Nanobody substitutions at the surface of a PTS subunit IIA

The target was PTS sugar transporter subunit IIA from Georgenia.

Target sequence: MTAQAGPDEAAGGVPVRASFLRAAEDWRDGVRAAARLLVDLGTADEAYVDACVSTVEEHGPYIVLTPGVALAHARAEPGTTTEGLAAVRLGEPVRFGHPTNDPVDVVLAFSSGGSHMEMIRAMGKALTGGLADRLREADDVTAAERALAEAVRHG

Starting nanobody, numbered sequentially rather than by an antibody scheme: QVQLQESGGGLVQPGGSLRLSCAASGFLSSNYLLSWVRQAPGEGREWVSSIDLRYGITYYADSVKGRFTIARDNVKNTLYLLMDSLKSDDTAVYYCARLNILDVGDKSWGQGTQVTVSS

Computed backbone of the complex, before any changes:
Amino acid sequence: MTAQAGPDEAAGGVPVRASFLRAAEDWRDGVRAAARLLVDLGTADEAYVDACVSTVEEHGPYIVLTPGVALAHARAEPGTTTEGLAAVRLGEPVRFGHPTNDPVDVVLAFSSGGSHMEMIRAMGKALTGGLADRLREADDVTAAERALAEAVRHG
Amino acid sequence: QVQLQESGGGLVQPGGSLRLSCAASGFLSSNYLLSWVRQAPGEGREWVSSIDLRYGITYYADSVKGRFTIARDNVKNTLYLLMDSLKSDDTAVYYCARLNILDVGDKSWGQGTQVTVSS
């Protein structure tokens, strides 16, 4: 008998979702795929997906933070997002136009109910700690989602 | 709030050069990304180039790489776009933009300056 009777919210986690895709048509499709996982989680809406793409269209590939990894996020309408973290792993990487970190095979996306700063710092730390390689090496989506949950939990 | 004002646009022949300036009024935080974005008649906005103020990392769209140079003068608080080997496809209104990379809702745009490349 496995009595996991504690509240599921006692795990305290930011909702996470991962997906593996063989390819995306371009960086836009990669960003949309990752951000749409936040919609699937219920932590963002379709307007947020569009905002993630528009931010890169307006400001360039600054979101490609480390070799092969982009962290998509955007301003949301107040009250329309809560914390969520998503990742898409691409079998065929895409170019964002970053001078040194292209091409990208891991597109992360996050939503927040408040400040972006805390999630950005957490993801920077997680990427330094090897999150990208754990996502690349994951045997299945469940393993990738465990890696994401560990990245936001750290304790 | 930082205000941005572009200047330096004009009419130039193909193969020519221009330097655009973007004067910033107010403090430019090291958390800012400064960008040039252009919009040709009847088209959407097209990102051209950016510079990260913390580390000085520069970014270029493929369409301008090797021809355009983004630069910043910290003393004058001014962003430049040095445009060489201009083509008719570079004809557009060029906007200077600012984004706070830690709070992407904190952004602003200048009024734009027209660049026309024509014989």

All the structures and binding outcomes that follow were computed, not measured.

1. We begin with L33Q, S35L and Y59K, made on the starting nanobody, our initial template. Binder Leu33 lay against target His59 and Tyr62, Ser35 grazed target Glu58 and His59, and Tyr59 rested on target Pro61, Tyr62, His98 and Pro99. For this binder, predicted association with the target was strongly disfavored relative to the template. No reliable pose emerged. Losing nonpolar contact with those target rings was a plausible cause, though no single substitution could be blamed.

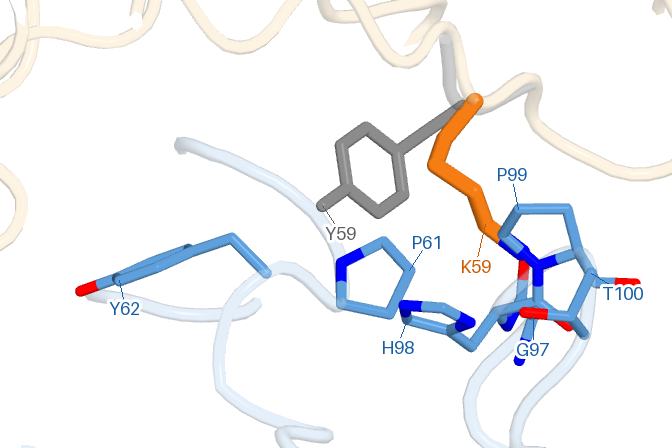
Y59K laid onto the template's pose near target Pro61, Tyr62, His98 and Pro99, with the old side chain gray, the new one orange and target residues blue. Each close-up shows one of several predicted models, with close polar atoms joined by dashes; the text goes by what most predictions agree on, which may be fewer bonds.

2. Next came T58W, L99G and V104L. Binder Thr58 skimmed target Pro99, Leu99 sat against target His59 and Tyr62, and Val104 met target His73, Ala74 and Arg75. As far as predicted binding went, the combination was highly detrimental. The nanobody could not be placed with confidence. Glycine may have left a hollow where leucine had been, but its effect was not isolated.

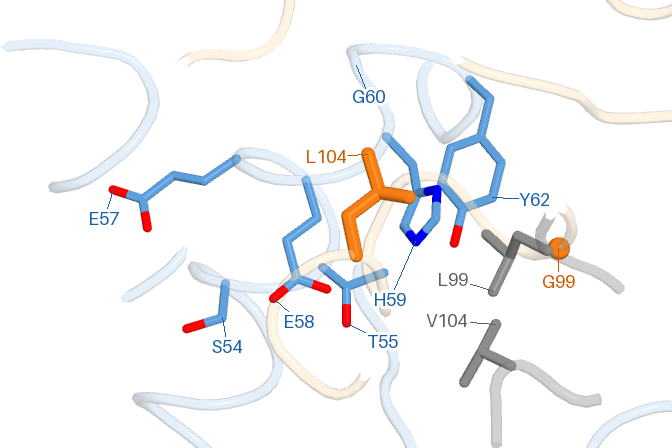
V104L and L99G laid onto the template's pose, with target Glu58, His59 and Tyr62 among the residues drawn.

3. This design combined T58R, L99T and G105L. Binder Leu99 covered target His59 and Tyr62, while Thr58 and Gly105 only brushed target Pro99 and Arg75, respectively. The complex was predicted to hold together far less tightly than the template's. There was no dependable pose to inspect, but the shorter, more polar threonine may have been a poor replacement for leucine.

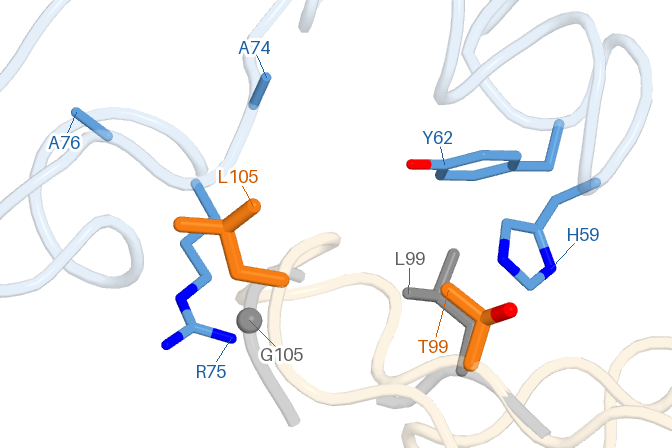
G105L and L99T laid onto the template's pose near target His59, Tyr62 and Arg75.

4. Now consider L102F in CDR3, where the binder's leucine touched Met117 and Ile120 on a target helix. The resulting nanobody was predicted to be about as tight a binder as the template, which stayed in place. Phenylalanine met the same residues, suggesting that this hydrophobic patch accepted either side chain.

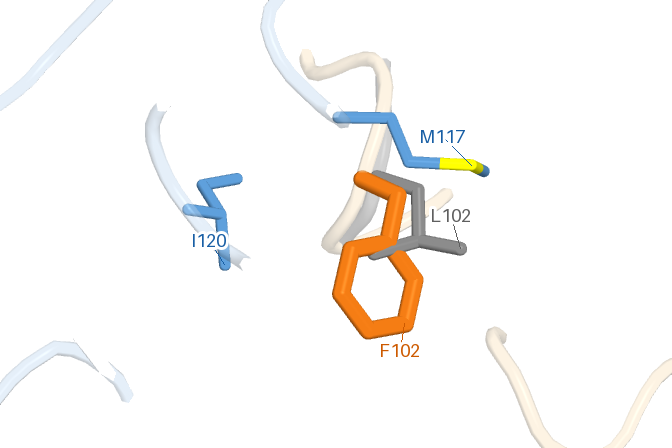
L102F beside target Met117 and Ile120.

5. L99Q changed only the CDR3 leucine lying against target His59 and Tyr62. Predicted affinity diminished versus the template. Glutamine hydrogen-bonded to both residues and still leaned on His59, but binder Leu102 lost target Ile120, and binder Val104 lost target His73. The new hydrogen bonds apparently did not repay the lost packing, perhaps because burying an amide means stripping away its water.

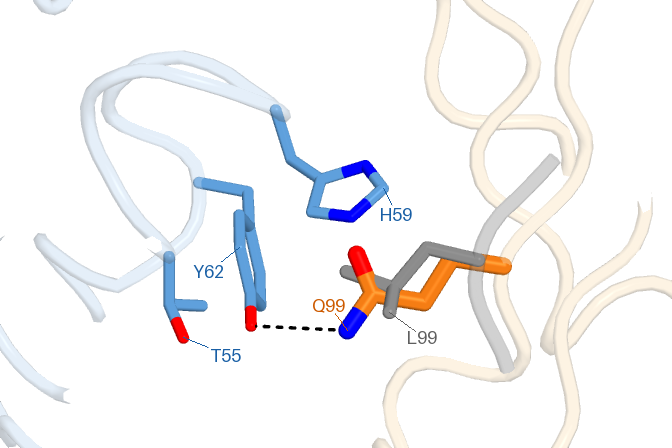
L99Q with target Thr55, His59 and Tyr62.

6. T58K replaced the CDR2 threonine at the fringe of target Pro99. Checked computationally, it looked like an upgrade in binding, and this design became the template. Lysine likewise only skimmed that proline, so the contacts did not explain the gain.

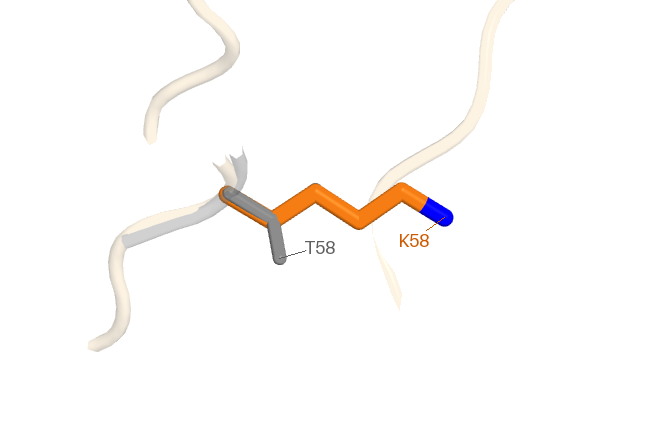
T58K, with no target residue close enough to be drawn.

7. On that template came L53D, L102F and D106G. Binder Leu102 now touched target Ile120, while Leu53 and Asp106 had no lasting target contact. Predicted association was strongly disfavored relative to the template. Binder Phe102 added target Met117, and binder Ser35 hydrogen-bonded to target His59. Binder Lys65 also left the like-charged target Arg95, but binder Ile101 came off target Tyr62, a loss that may have outweighed the rest.

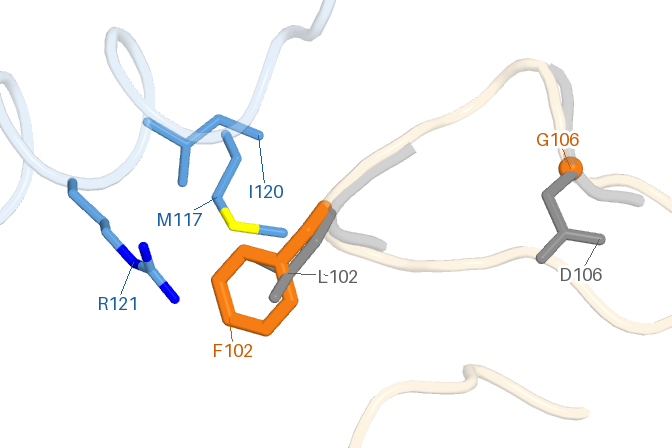
L102F and D106G, with target Met117, Ile120 and Arg121.

8. Here L102F and D106G came with K107N. Binder Leu102 met target Ile120, Asp106 had no steady partner, and Lys107 formed a salt bridge with target Glu58. For modelled binding, the set was detrimental. Binder Asn107 hydrogen-bonded to target Glu58 and His59, and binder Arg45 took over the salt bridge. Other contacts formed too, although binder Val104 lost target His73. New polar contacts were evidently no guarantee of a better prediction.

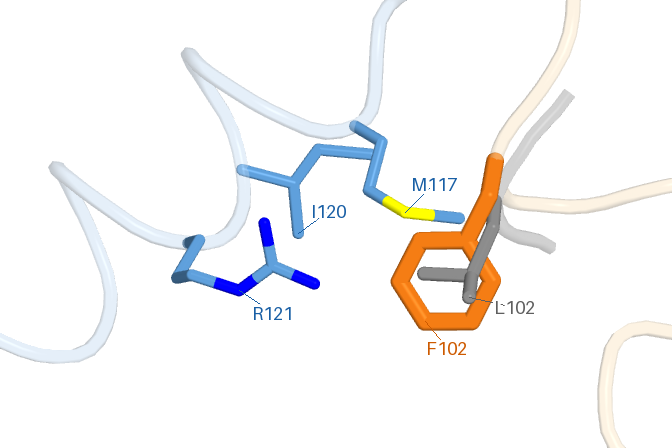
L102F near target Met117, Ile120 and Arg121.

9. D106G then appeared alone, removing a CDR3 aspartate with no persistent target contact. This variant was predicted to bind less tightly than the template. Glycine grazed target Arg75, binder Ser35 hydrogen-bonded to target His59, and binder Val104 reached target His116. Those contacts did not account for the decline; one possibility is that a more flexible loop cost more to hold in place.

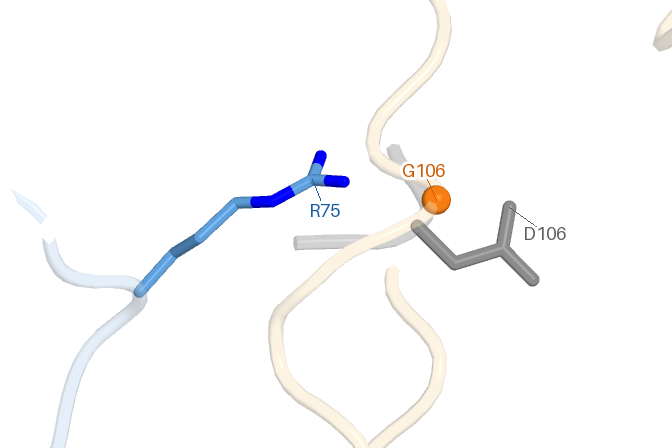
D106G beside target Arg75.

10. R54L was combined with L102F and D106G. Of the binder residues replaced, only Leu102 had a steady partner, target Ile120. The result was a much looser predicted binder than the template. Yet binder Phe102 covered target Met117 and Ile120, binder Ser35 bonded to target His59, and Leu54 stayed clear of the target. The contacts offered no explanation for so large a drop.

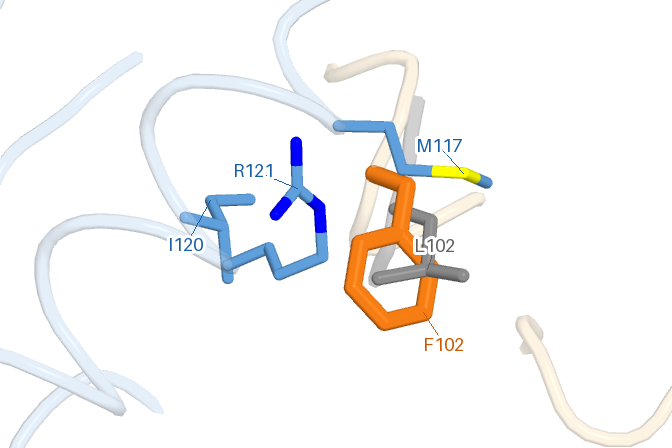
L102F with target Met117, Ile120 and Arg121.

11. Now take D103N, V104L and K107D, all in CDR3. Asp103 brushed target His116, Val104 lay on target His73, Ala74 and Arg75, and Lys107 paired with target Glu58. Computed affinity fell below the template's. Leu104 added target His116, but Asn103 and Asp107 found no stable partners, and binder Trp47 lost its hydrogen bond to the backbone of target His59. Bringing a negative charge toward target Glu58 may have contributed.

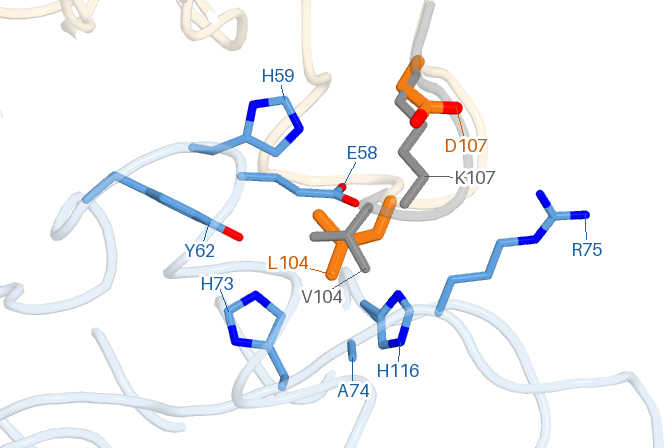
V104L and K107D, with target Glu58, His73, Arg75 and His116 among the residues drawn.

12. K107T changed only the binder lysine that paired with target Glu58. In the prediction it looked like a wash, and the template was kept. Threonine just reached target His59, and binder Val104 gained target His116. The salt bridge therefore seemed dispensable, as ion pairs exposed to water often are.

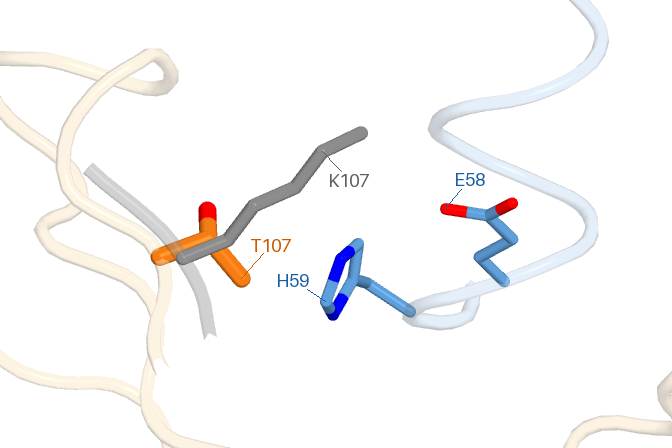
K107T near target Glu58 and His59.

13. I101W, L102Y and G105Q enlarged CDR3 side chains. Ile101 had rested on target Tyr62 and Leu102 on target Ile120, while Gly105 skimmed target Arg75. Modelled association was strongly disfavored relative to the template. Trp101 spread across target Tyr62, Ile63, Leu65, His73 and Ile120, Tyr102 met target Met117 and Ile120, and Gln105 lay on target Arg75, but binder Val104 lost target His73. The added bulk may have strained the loop's fit despite the broader contact.

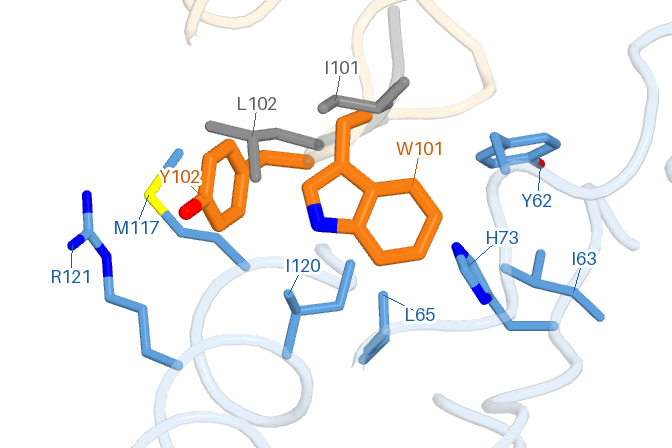
I101W and L102Y among target Tyr62, Ile63, Leu65, His73, Met117 and Ile120.

14. I57Y replaced a CDR2 isoleucine in glancing contact with target Pro99. As far as predicted binding went, it was detrimental. Tyrosine made no steady contact, binder Trp47 lost its bond to the backbone of target His59, and binder Val104 left target His73. The larger ring may have shifted how the whole nanobody sat.

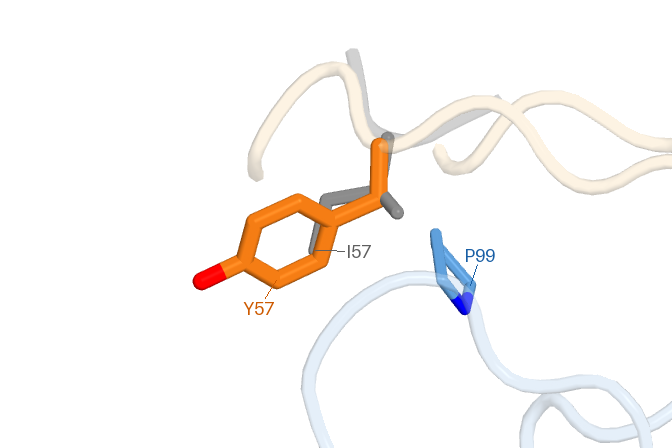
I57Y near target Pro99.

15. Y59E put a carboxylate in place of the CDR2 ring that lay against target Pro61, Tyr62, His98 and Pro99. The complex was predicted to be far less tight than the template's, and no trustworthy pose was found. Proline and aromatic rings offer flat surfaces that suit tyrosine, and a charged side chain probably could not cover them. That reading also fitted the lysine in design 1.

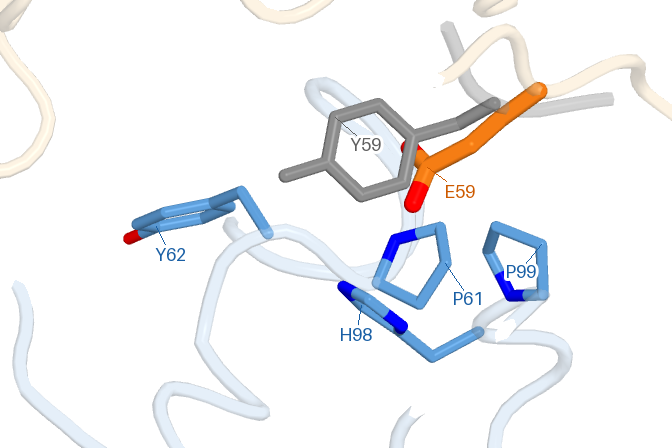
Y59E laid onto the template's pose beside target Pro61, Tyr62, His98 and Pro99.

16. Y32D, in CDR1, was combined with L102F and D106G. Binder Tyr32 and Asp106 had no steady partners, and Leu102 touched target Ile120. The result was a tighter predicted binder, and it became the template. Binder Phe102 covered target Met117 and Ile120, and binder Ser35 bonded to target His59. In CDR3, Val104 released target His73, Ala74 and Arg75, while Asp103 settled against target Arg75 and His116. Asp32 made no lasting contact, but the other two substitutions had fared poorly together in designs 7, 8 and 10, so it may have helped indirectly through this rearrangement.

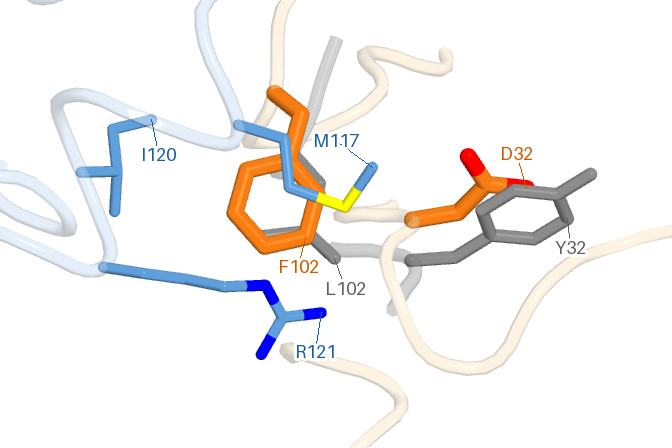
L102F and Y32D, with target Met117, Ile120 and Arg121.

17. On this template came D52S, L53D and K107N. Binder Asp52 and Leu53 had no persistent target contact, while Lys107 paired with target Glu58. Predicted affinity improved over the template, and the substitutions were kept. None of the new side chains held a steady contact. Instead, binder Tyr55, Ile57 and Asp103 gained packing against target Leu65, Pro99 and His73, respectively. The loops may have settled more closely, though no one substitution could be credited. L53D and K107N had each appeared in poorer designs, so their context probably mattered.

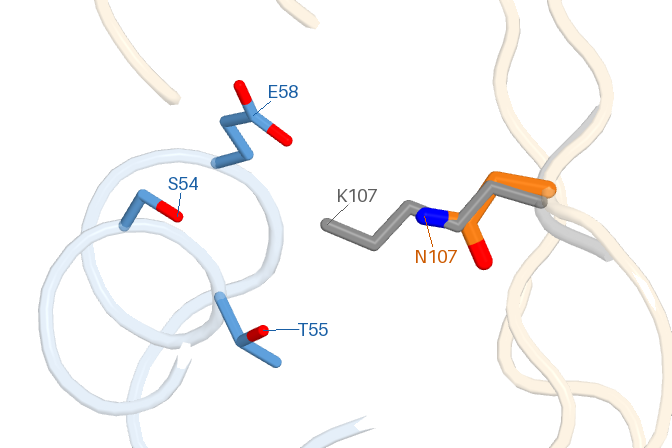
K107N near target Ser54, Thr55 and Glu58.

Design 17 was the best overall, carrying Y32D, D52S, L53D, T58K, L102F, D106G and K107N. It was predicted to bind far better than the starting nanobody, and its interface was modelled with confidence.

Final sequence: QVQLQESGGGLVQPGGSLRLSCAASGFLSSNDLLSWVRQAPGEGREWVSSISDRYGIKYYADSVKGRFTIARDNVKNTLYLLMDSLKSDDTAVYYCARLNIFDVGGNSWGQGTQVTVSS

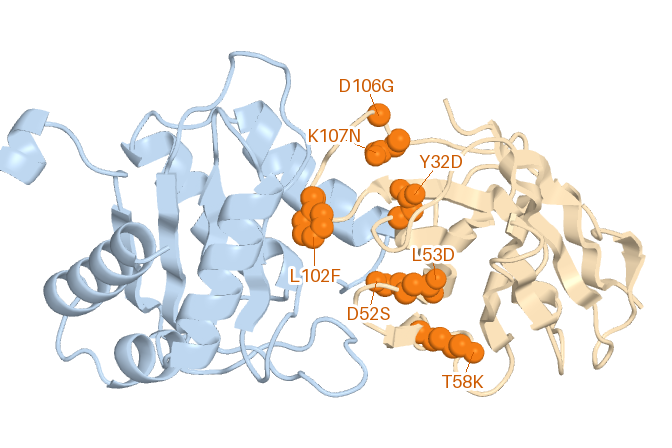
The whole final complex, with the target pale blue, the binder pale orange and the side chains that differ from the start as orange spheres.

So what did this target want from a binder? The predictions favored aromatic and aliphatic cover for the target's stretch from Glu58 to Tyr62, supplied by binder Leu33, Trp47, Tyr59, Leu99, Ile101 and Trp109. Single substitutions made the clearest case for a ring at binder position 59, which also reached target His98 and Pro99, and for a leucine-like side chain at binder position 99. Within this core, binder Ser35 hydrogen-bonded to target His59, while binder Trp47 and Ser50 bonded to its backbone.

Around the core, the predictions accepted leucine or phenylalanine at binder position 102, against target Met117 and Ile120. In the favored CDR3 arrangement, Asp103 hydrogen-bonded to target His73 and His116, and the Gly105 backbone bonded to target Arg75. Binder Asp62 formed a salt bridge with target Arg95, whereas binder position 107 did not need one and could be neutral and polar.

The predictions argued against charge at binder position 59, smaller or polar residues at 99, tyrosine at 57 and glycine at 106 on its own. Less directly, they disfavored an acid at 107 and enlarging several CDR3 residues at once. What they favored was an intact core with changes mostly at its margins, judged in combination.